Nanobody variants against a Woesebacteria glutamyl-tRNA amidotransferase

The target was a glutamyl-tRNA amidotransferase from Candidatus Woesebacteria, or possibly one domain of it. The site lay mainly along one helix, with contributions from the following loop and neighbouring helices.

Target sequence: MKAKDEIRLSTFRLLSSALNYEFIAKQHKLNEEEELVVVKKEAKKRKDAIEALRLAQGKPTSSGSNMDERIKREEQELTILQEFLPPEIPDEELRKLVDEAIKEADLPADATHQALQAGMGKVIGAVMAKTKGQADGGKVAEMVKGYFK

Starting nanobody: EVQLVESGGGLVQPGGSLRLSCAASRFTFSEYAMYWVRQAPGKGLEWVSEIVDDGSGTKYPDSVKGRFTISRDNAKNTLYLQMNSLRPEDTAVYYCAAIGVRERGGRLVVLDYRGQGTLVTVSS

Co-folded model of the target and the binder:
């Protein structure tokens, strides 16, 4: 078995475990849409882990070289999971959707802090609905927060 | 058609032990991770244990860790659950399950199959 095939097998074992947990949480068999959500969640875990490891790399530590190997492994697993996901929306297209949702929300420039938070939530929700799960909710939230700063 | 048949359930006193078996047929047992799940009366499904396809890795929730041991015999297409130090809260129908992912023609195919279950009652 090639080394690539062993990482692929390991990734499918992890995905099988994640699907089992989701099946238990839902209390019913997953449909194809629900299965895709699980694959997306597992991909996001790898993206978040890579980001966290890269931030830690920027600091003096006695174990800095171990982070390179961990990052490489996370990237390999992420690549395999992404084979089964639709392409992500480009940042430029996502920004356009955010701009449209903000414009449609028509929030007052001097609204109260509570009204701005509620408005941001509505904008985030509208963008997530428009992307039909092809965009990361955290990325959308950061773009929306940036607009209101 | 996948077939999973559980056996070994019964009535046992608190502190006792039972060994459950699951006979698997009509699929390539050695290619799938296997699971035990349980359903207590009036409750939802609860994950109990997982074993990878070649038996090299196992997982347990804290509620059963140290008391339950999952194992498999791929030559006999049989999954086992050894349950020790049983408690009344372990009373449930126990199911074996094959839940796995295969790639077929570049597509992800999810297998999800569960047996009929075997009742374990832990009571004085």
């Amino acid at each position: 078995m090639k080394a690539k095939d062993e990482i692929r097998l390991s990734t499918f074992r992890l995905l099988s475990s994640a699907l089992n947990y989701e099946f238990i949480a839902k209390q019913h068999k997953l449909n194809e849409e629900e299965e895709l959500v699980v694959v997306k969640k597992e991909a996001k875990k790898r993206k978040d882990a890579i980001e966290a490891l890269r931030l830690a790399q920027g600091k003096p530590t006695s174990s800095g070289s171990n982070m390179d190997e961990r990052i490489k492994r996370e990237e390999q697993e992420l690549t395999i999971l992404q084979e089964f996901l639709p392409p992500e929306i480009p940042d430029e297209e996502l920004r356009k959707l955010v701009d449209e949702a903000i414009k449609e929300a028509d929030l007052p420039a001097d609204a109260t802090h509570q009204a701005l938070q509620a408005g941001m939530g509505k904008v985030i929700g509208a963008v997530m609905a428009k992307t039909k799960g092809q965009a990361d909710g955290g990325k959308v939230a950061e773009m929306v927060k940036g607009y209101f700063k | 058609e996948v077939q999973l048949v559980e056996s070994g359930g019964g009535l046992v006193q608190p502190g006792g032990s039972l060994r459950l078996s699951c006979a698997a047929s009509r699929f390539t047992f050695s290619e799938y991770a296997m699971y035990w799940v349980r359903q207590a009366p009036g409750k939802g499904l609860e994950w109990v244990s997982e074993i990878v396809d070649d038996g090299s890795g196992t997982k347990y929730p804290d509620s059963v860790k140290g008391r339950f041991t999952i194992s498999r015999d791929n030559a006999k297409n049989t999954l086992y659950l050894q349950m020790n130090s049983l408690r009344p809260e372990d009373t449930a129908v126990y199911y074996c399950a094959a839940i796995g992912v295969r790639e077929r023609g570049g597509r992800l195919v999810v297998l999800d199959y569960r047996g009929q279950g075997t009742l374990v009652t832990v009571s004085s």

Numbering is sequential along each chain rather than by an antibody scheme. All structures and binding effects were computed, not measured, and may be mistaken.

At the start, the binder's CDR3 covered target Phe12, Leu15, Leu19, Phe23 and Phe84. In CDR2, Asp53 and Asp54 formed salt bridges with target Arg13, and Glu50 hydrogen-bonded to target Ser17. The binder's framework residues Val37 and Leu45 met the far end of the helix, at target Ile24 and Phe23. Each variant below was an edit to the binder, made on the current lead and compared with it.

1. Lys59Tyr left predicted binding essentially unchanged, and the starting design remained the current lead. This CDR2 lysine had only grazed target Ser17, so there was probably little to lose by replacing it. The variant's pose was too uncertain to say whether the tyrosine found a partner.

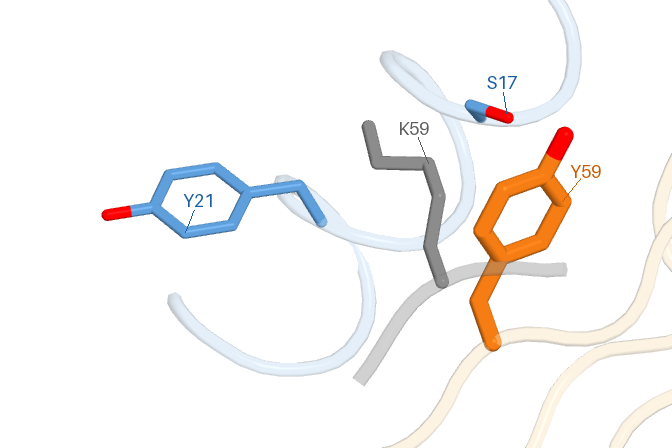
Lys59Tyr near target Ser17 and Tyr21, with the old side chain in gray, the new one in orange and target residues in blue. Here and below, any dashes link polar atoms that lie close in one sampled model; only those that persist from model to model count as bonds in the text.

2. Val101Arg reduced predicted binding and was dropped. The CDR3 valine had nestled against target Phe12, Leu15 and Ser16, with its backbone hydrogen-bonded to that serine. No reliable arrangement emerged for the variant, but a long, charged side chain was probably a poor match for this close, largely nonpolar spot.

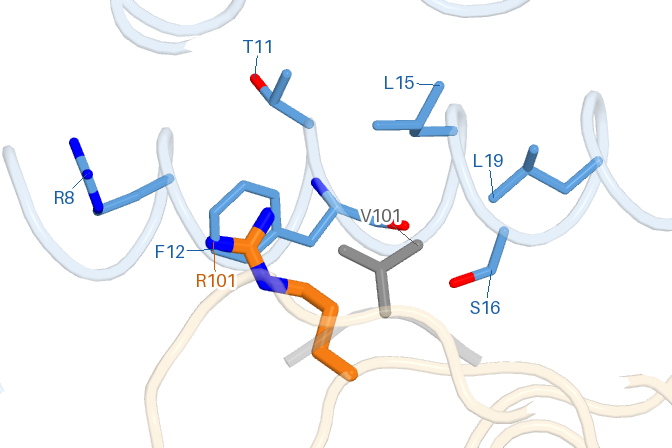
Val101Arg laid onto the earlier design's pose, with target Arg8, Thr11, Phe12, Leu15, Ser16 and Leu19.

3. Tyr35His was predicted to stabilize the complex and became the current lead. The CDR1 tyrosine had rested against target Asn20; histidine kept that contact and added a hydrogen bond to it. Elsewhere, binder Glu50 settled against target Ser17, and binder Val52 against target Arg13. The smaller ring, whose nitrogens can donate or accept hydrogen bonds, may have suited the asparagine while letting CDR2 approach the helix.

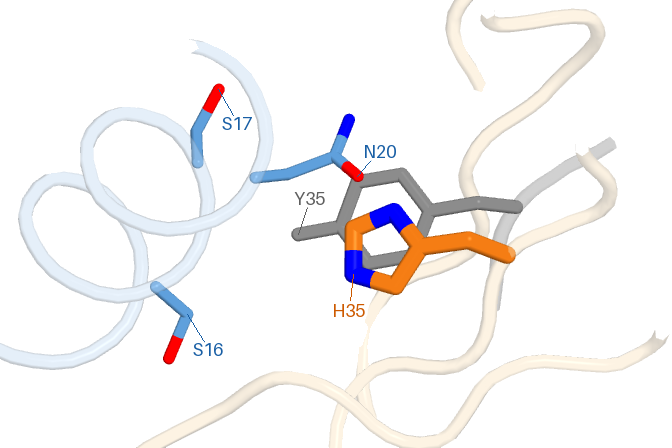
Tyr35His with target Ser16, Ser17 and Asn20.

4. With Asp112Met, predicted binding stayed about level, so the aspartate was retained. This CDR3 residue had lain against target Lys29 and hydrogen-bonded to the backbone of target Leu30. Methionine gave up that bond but touched target Phe23, Lys29 and Leu30, while binder Trp47 lost contact with target Ile24. The added packing may have roughly paid for the losses.

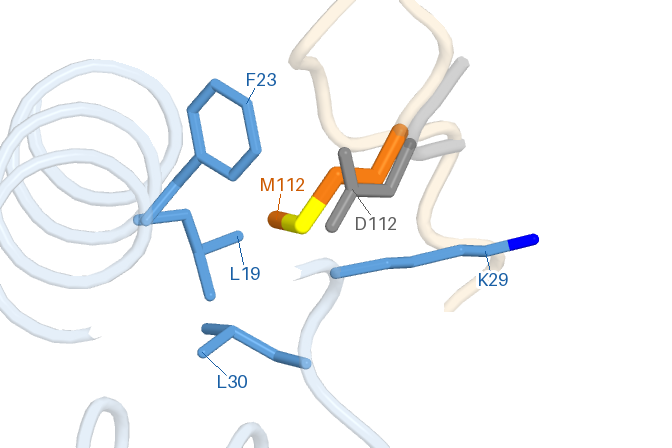
Asp112Met with target Leu19, Phe23, Lys29 and Leu30.

5. Ile99Leu made the nanobody less likely to bind, by the model, and was not kept. The CDR3 isoleucine had fitted against target Leu19, Asn20 and Phe23, whereas the variant could not be placed with confidence. Leucine has the same size and similar hydrophobicity but branches one carbon further out, which suggested that shape mattered here.

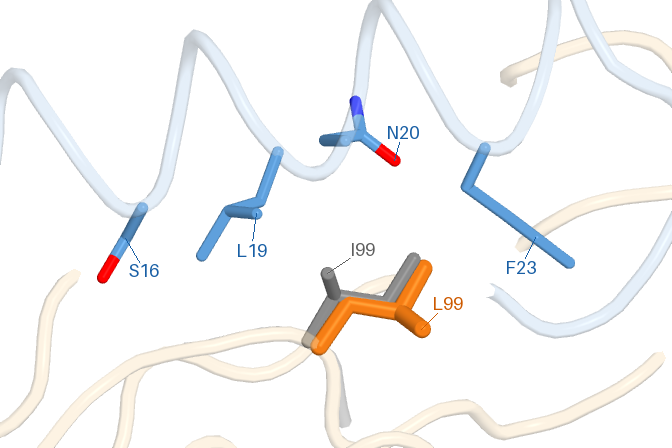
Ile99Leu with target Ser16, Leu19, Asn20 and Phe23.

6. Ile99Phe reduced predicted binding, leaving isoleucine in place. An aromatic ring might in principle have stacked with target Phe23, but no dependable geometry replaced the isoleucine's contacts with that residue and its neighbours. Taken with the leucine result, this implied that hydrophobicity alone was insufficient and that the compact, beta-branched side chain fitted the helix surface better.

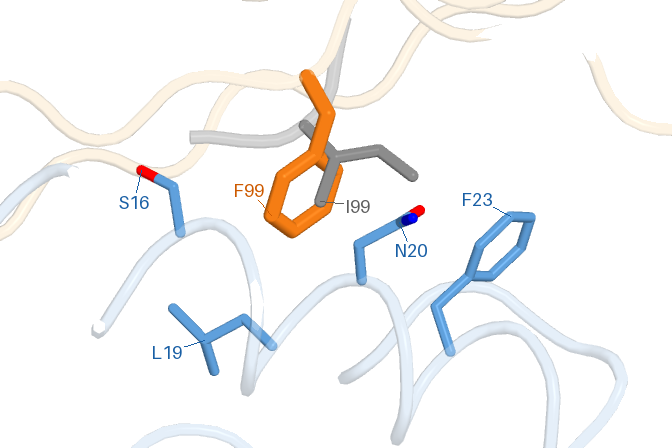
Ile99Phe with target Ser16, Leu19, Asn20 and Phe23.

7. Asp112Leu was predicted to destabilize the complex and was set aside. Leucine's side chain could not supply the aspartate's hydrogen bond to the target Leu30 backbone, and its own position was uncertain. Since methionine had been tolerated, loss of charge could hardly be the whole explanation. Perhaps the branched leucine was less able than the flexible methionine to find compensating contacts.

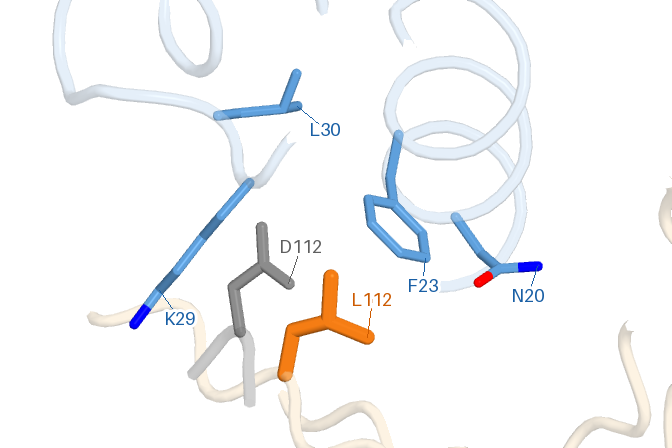
Asp112Leu with target Asn20, Phe23, Lys29 and Leu30.

8. Tyr113Asp lowered the modelled likelihood of binding, and the current lead stood. This CDR3 tyrosine had made only glancing contact with target Lys29, and the variant gave no trustworthy structure in which to look for a salt bridge. The contacts did not explain the loss, though the ring may have helped support the base of the loop.

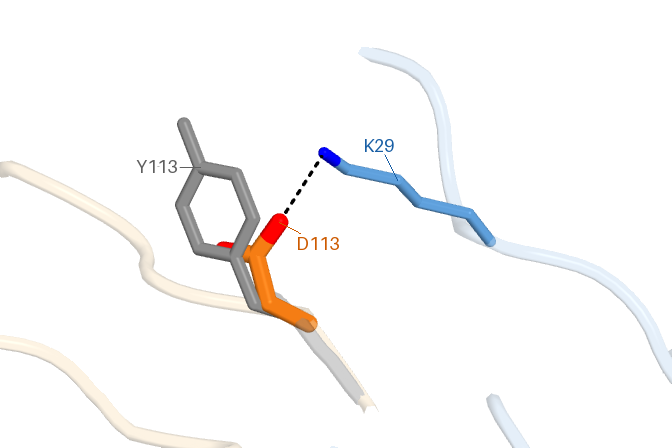
Tyr113Asp with target Lys29.

9. Val110Leu reduced predicted binding sharply and was discarded. The CDR3 valine had sat against target Leu19 and Glu35, where two helices run alongside each other. With leucine, the model no longer settled on a convincing complex. The longer side chain may have disturbed that fit, or the loop may have depended on valine's beta-branching to hold its shape.

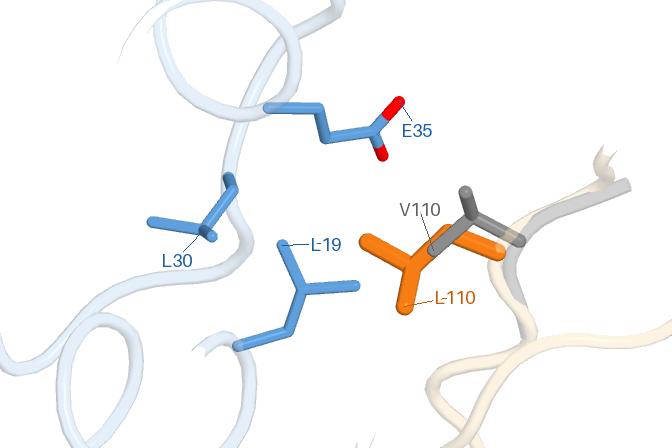
Val110Leu with target Leu19, Leu30 and Glu35.

10. Ala33Gln improved predicted binding and joined His35 in the current lead. The CDR1 alanine had scarcely reached target Ser16, whereas glutamine lay against it and hydrogen-bonded to target Ser17. A longer side chain with an amide tip plausibly suited these small polar residues. Other contacts shifted too: binder Glu50 gained a hydrogen bond to target Tyr21 but lost its packing against Ser17, binder Ile99 exchanged target Phe23 for Ser16, and binder Val101 lost its backbone bond to target Ser16.

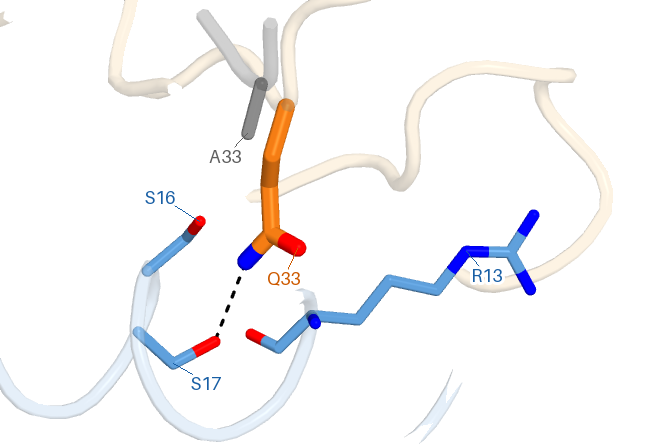
Ala33Gln with target Arg13, Ser16 and Ser17.

11. Asp112Gly was less likely to bind, by the model, and went no further. Aspartate had leaned on target Lys29, which glycine hardly touched. Binder Ile99 gained contact with target Leu19, but binder Leu45 lost target Phe23, and binder Glu50 lost its bond to target Tyr21. The position seemed to need a side chain able to fit against the target loop, as aspartate and methionine had.

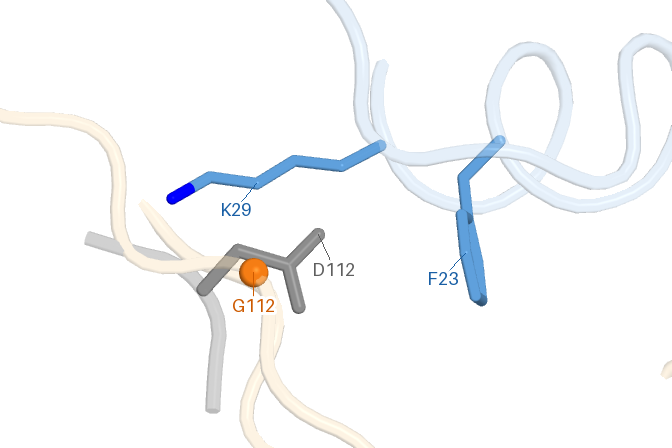
Asp112Gly with target Phe23 and Lys29.

12. Asp53Tyr was predicted to destabilize the complex, so this CDR2 aspartate stayed. Tyrosine still lay against target Arg13 and hydrogen-bonded to it, but the salt bridge was gone. Binder Asp54 also lost its bridge to that arginine, binder Val52 lost its contact with it, and binder Leu45 no longer rested on target Gln27. A bulky neutral ring was apparently a poor substitute within the acidic pair.

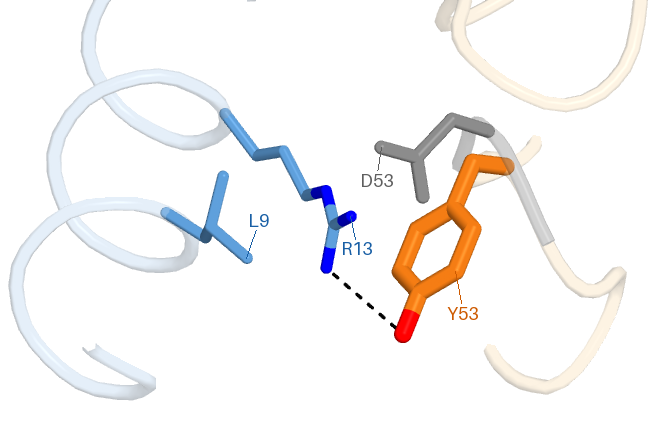
Asp53Tyr with target Leu9 and Arg13.

13. Gln33Thr reduced predicted binding, and glutamine was kept. Threonine only brushed target Ser16 and made no hydrogen bond to target Ser17; the bond from binder Glu50 to target Tyr21 disappeared as well. This resembled the earlier situation with alanine, suggesting that a polar group helped here only on a side chain long enough to reach the helix.

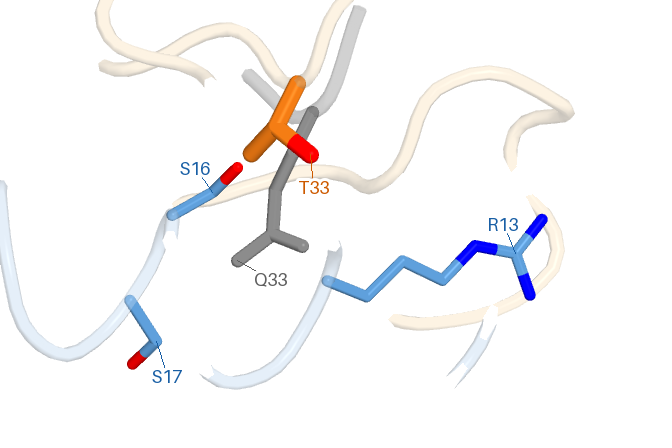
Gln33Thr with target Arg13, Ser16 and Ser17.

14. Arg102Phe made binding more likely, by the model, and was carried forward with Gln33 and His35. Neither residue at this CDR3 position touched the target consistently, so the effect was presumably indirect, perhaps through loop conformation. Binder Gln33 now lay against target Arg13 and hydrogen-bonded to its backbone, while binder His35 gained a bond to target Ser16. In exchange, binder Leu45 and Trp47 lost their packing against target Gln27 and Ile24, respectively, and binder Glu50 lost its bond to target Tyr21.

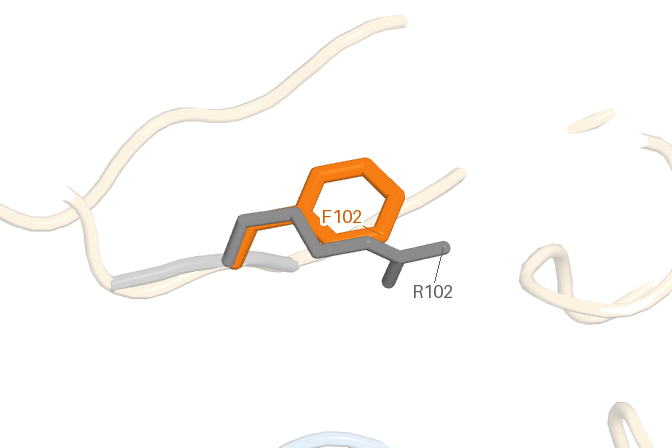
Arg102Phe, with no target residue close enough to be drawn.

15. Arg107Asn made no appreciable difference to predicted binding and was not adopted. Both side chains at this CDR3 position merely skimmed target Phe84. Changing length and charge together had little consequence, as might be expected at the rim of an interface.

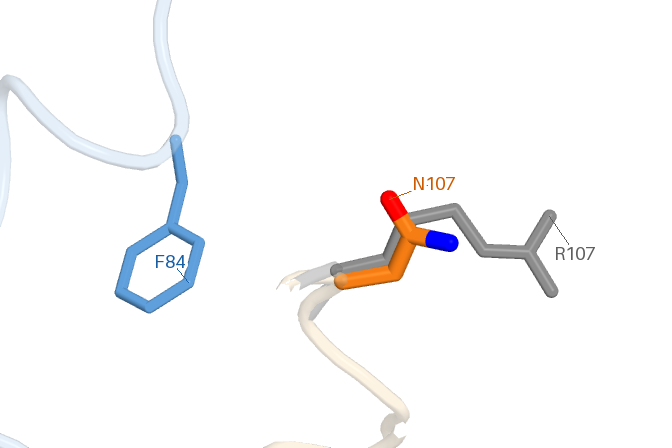
Arg107Asn with target Phe84.

16. With Val110Tyr, predicted binding was reduced, and valine remained. Tyrosine still met target Leu19 and Glu35, but the surrounding interface shifted. Binder Gln33 gained a bond to the target Ser17 backbone, and binder Leu45 gained packing and a backbone bond with target Gln27. However, Gln33 stopped resting on target Arg13, and binder His35 and Ile99 lost their hydrogen bonds to target Ser16. As with leucine, a residue larger than valine may have altered how the binder sat on the helix.

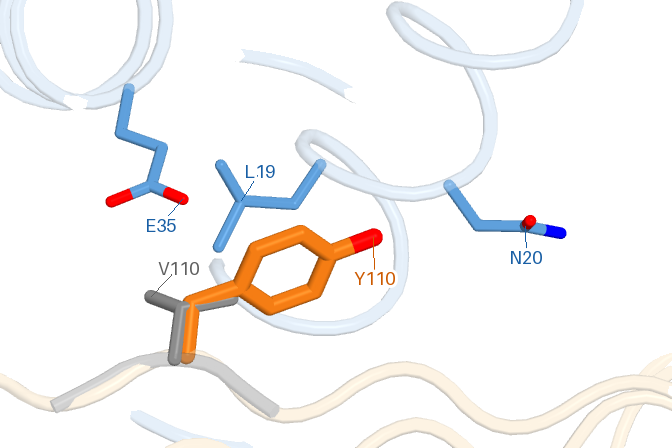
Val110Tyr with target Leu19, Asn20 and Glu35.

17. Arg107His left predicted binding about where it had been, and the current lead was unchanged. Histidine, like arginine and asparagine, made only marginal contact with target Phe84. Its ring apparently gained nothing from having an aromatic neighbour.

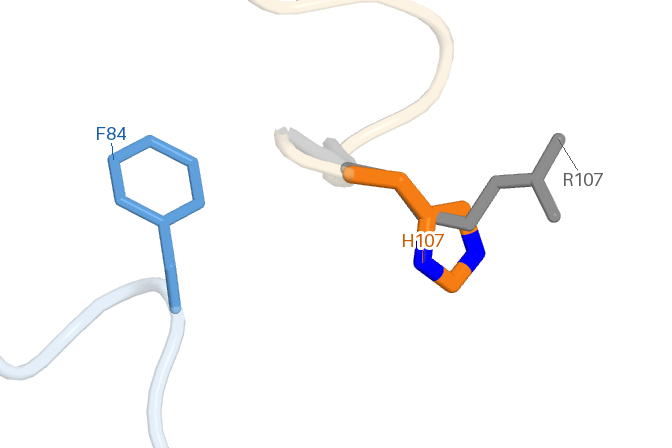
Arg107His with target Phe84.

18. Gly106Leu was roughly neutral for predicted binding and was not carried forward. Both glycine and leucine had at most a fleeting contact with target Phe84. This part of CDR3 seemed to have room for a larger side chain but little target surface against which to bury it.

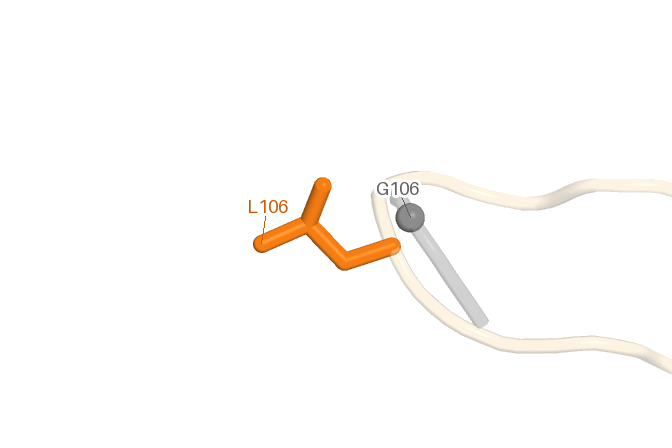
Gly106Leu, with no target residue near enough to be shown.

The best design overall was variant 14, carrying Ala33Gln + Tyr35His + Arg102Phe. By the model it was far more likely to bind than the start, although confidence in its predicted interface was only moderate.

Final nanobody: EVQLVESGGGLVQPGGSLRLSCAASRFTFSEYQMHWVRQAPGKGLEWVSEIVDDGSGTKYPDSVKGRFTISRDNAKNTLYLQMNSLRPEDTAVYYCAAIGVFERGGRLVVLDYRGQGTLVTVSS

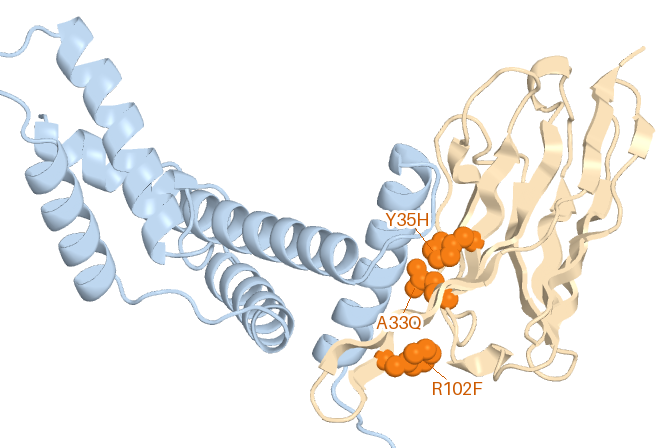
The whole final complex, with the target in pale blue, the binder in pale orange and side chains that differ from the start as orange spheres.

Against this target, the predictions favored hydrogen-bonding side chains of suitable length opposite the polar middle of the helix, at target Ser16, Ser17 and Asn20. That meant glutamine rather than alanine or threonine at binder position 33, and histidine rather than tyrosine at 35. Opposite the nonpolar strip of target Phe12, Leu15 and Leu19, they favored compact, beta-branched residues: binder Ile99, Val101 and Val110. Target Arg13 was best met by keeping binder Asp53 beside Asp54. Phenylalanine was preferred to arginine at binder position 102, despite making no lasting contact.

The final model also placed binder Glu103 in a salt bridge with target Arg8, binder Leu108 against target Phe12 and Phe84, and framework residues over target Tyr21, Phe23 and Ile24, though no edit tested these contacts. Binder positions 106 and 107 tolerated the substitutions tried, and 112 accepted aspartate or methionine. The predictions argued against leucine or glycine at 112, aspartate at 113, tyrosine at 53, arginine at 101, and leucine or phenylalanine at 99. Above all, they disfavored enlarging binder Val110, where leucine's single extra carbon brought the largest predicted loss.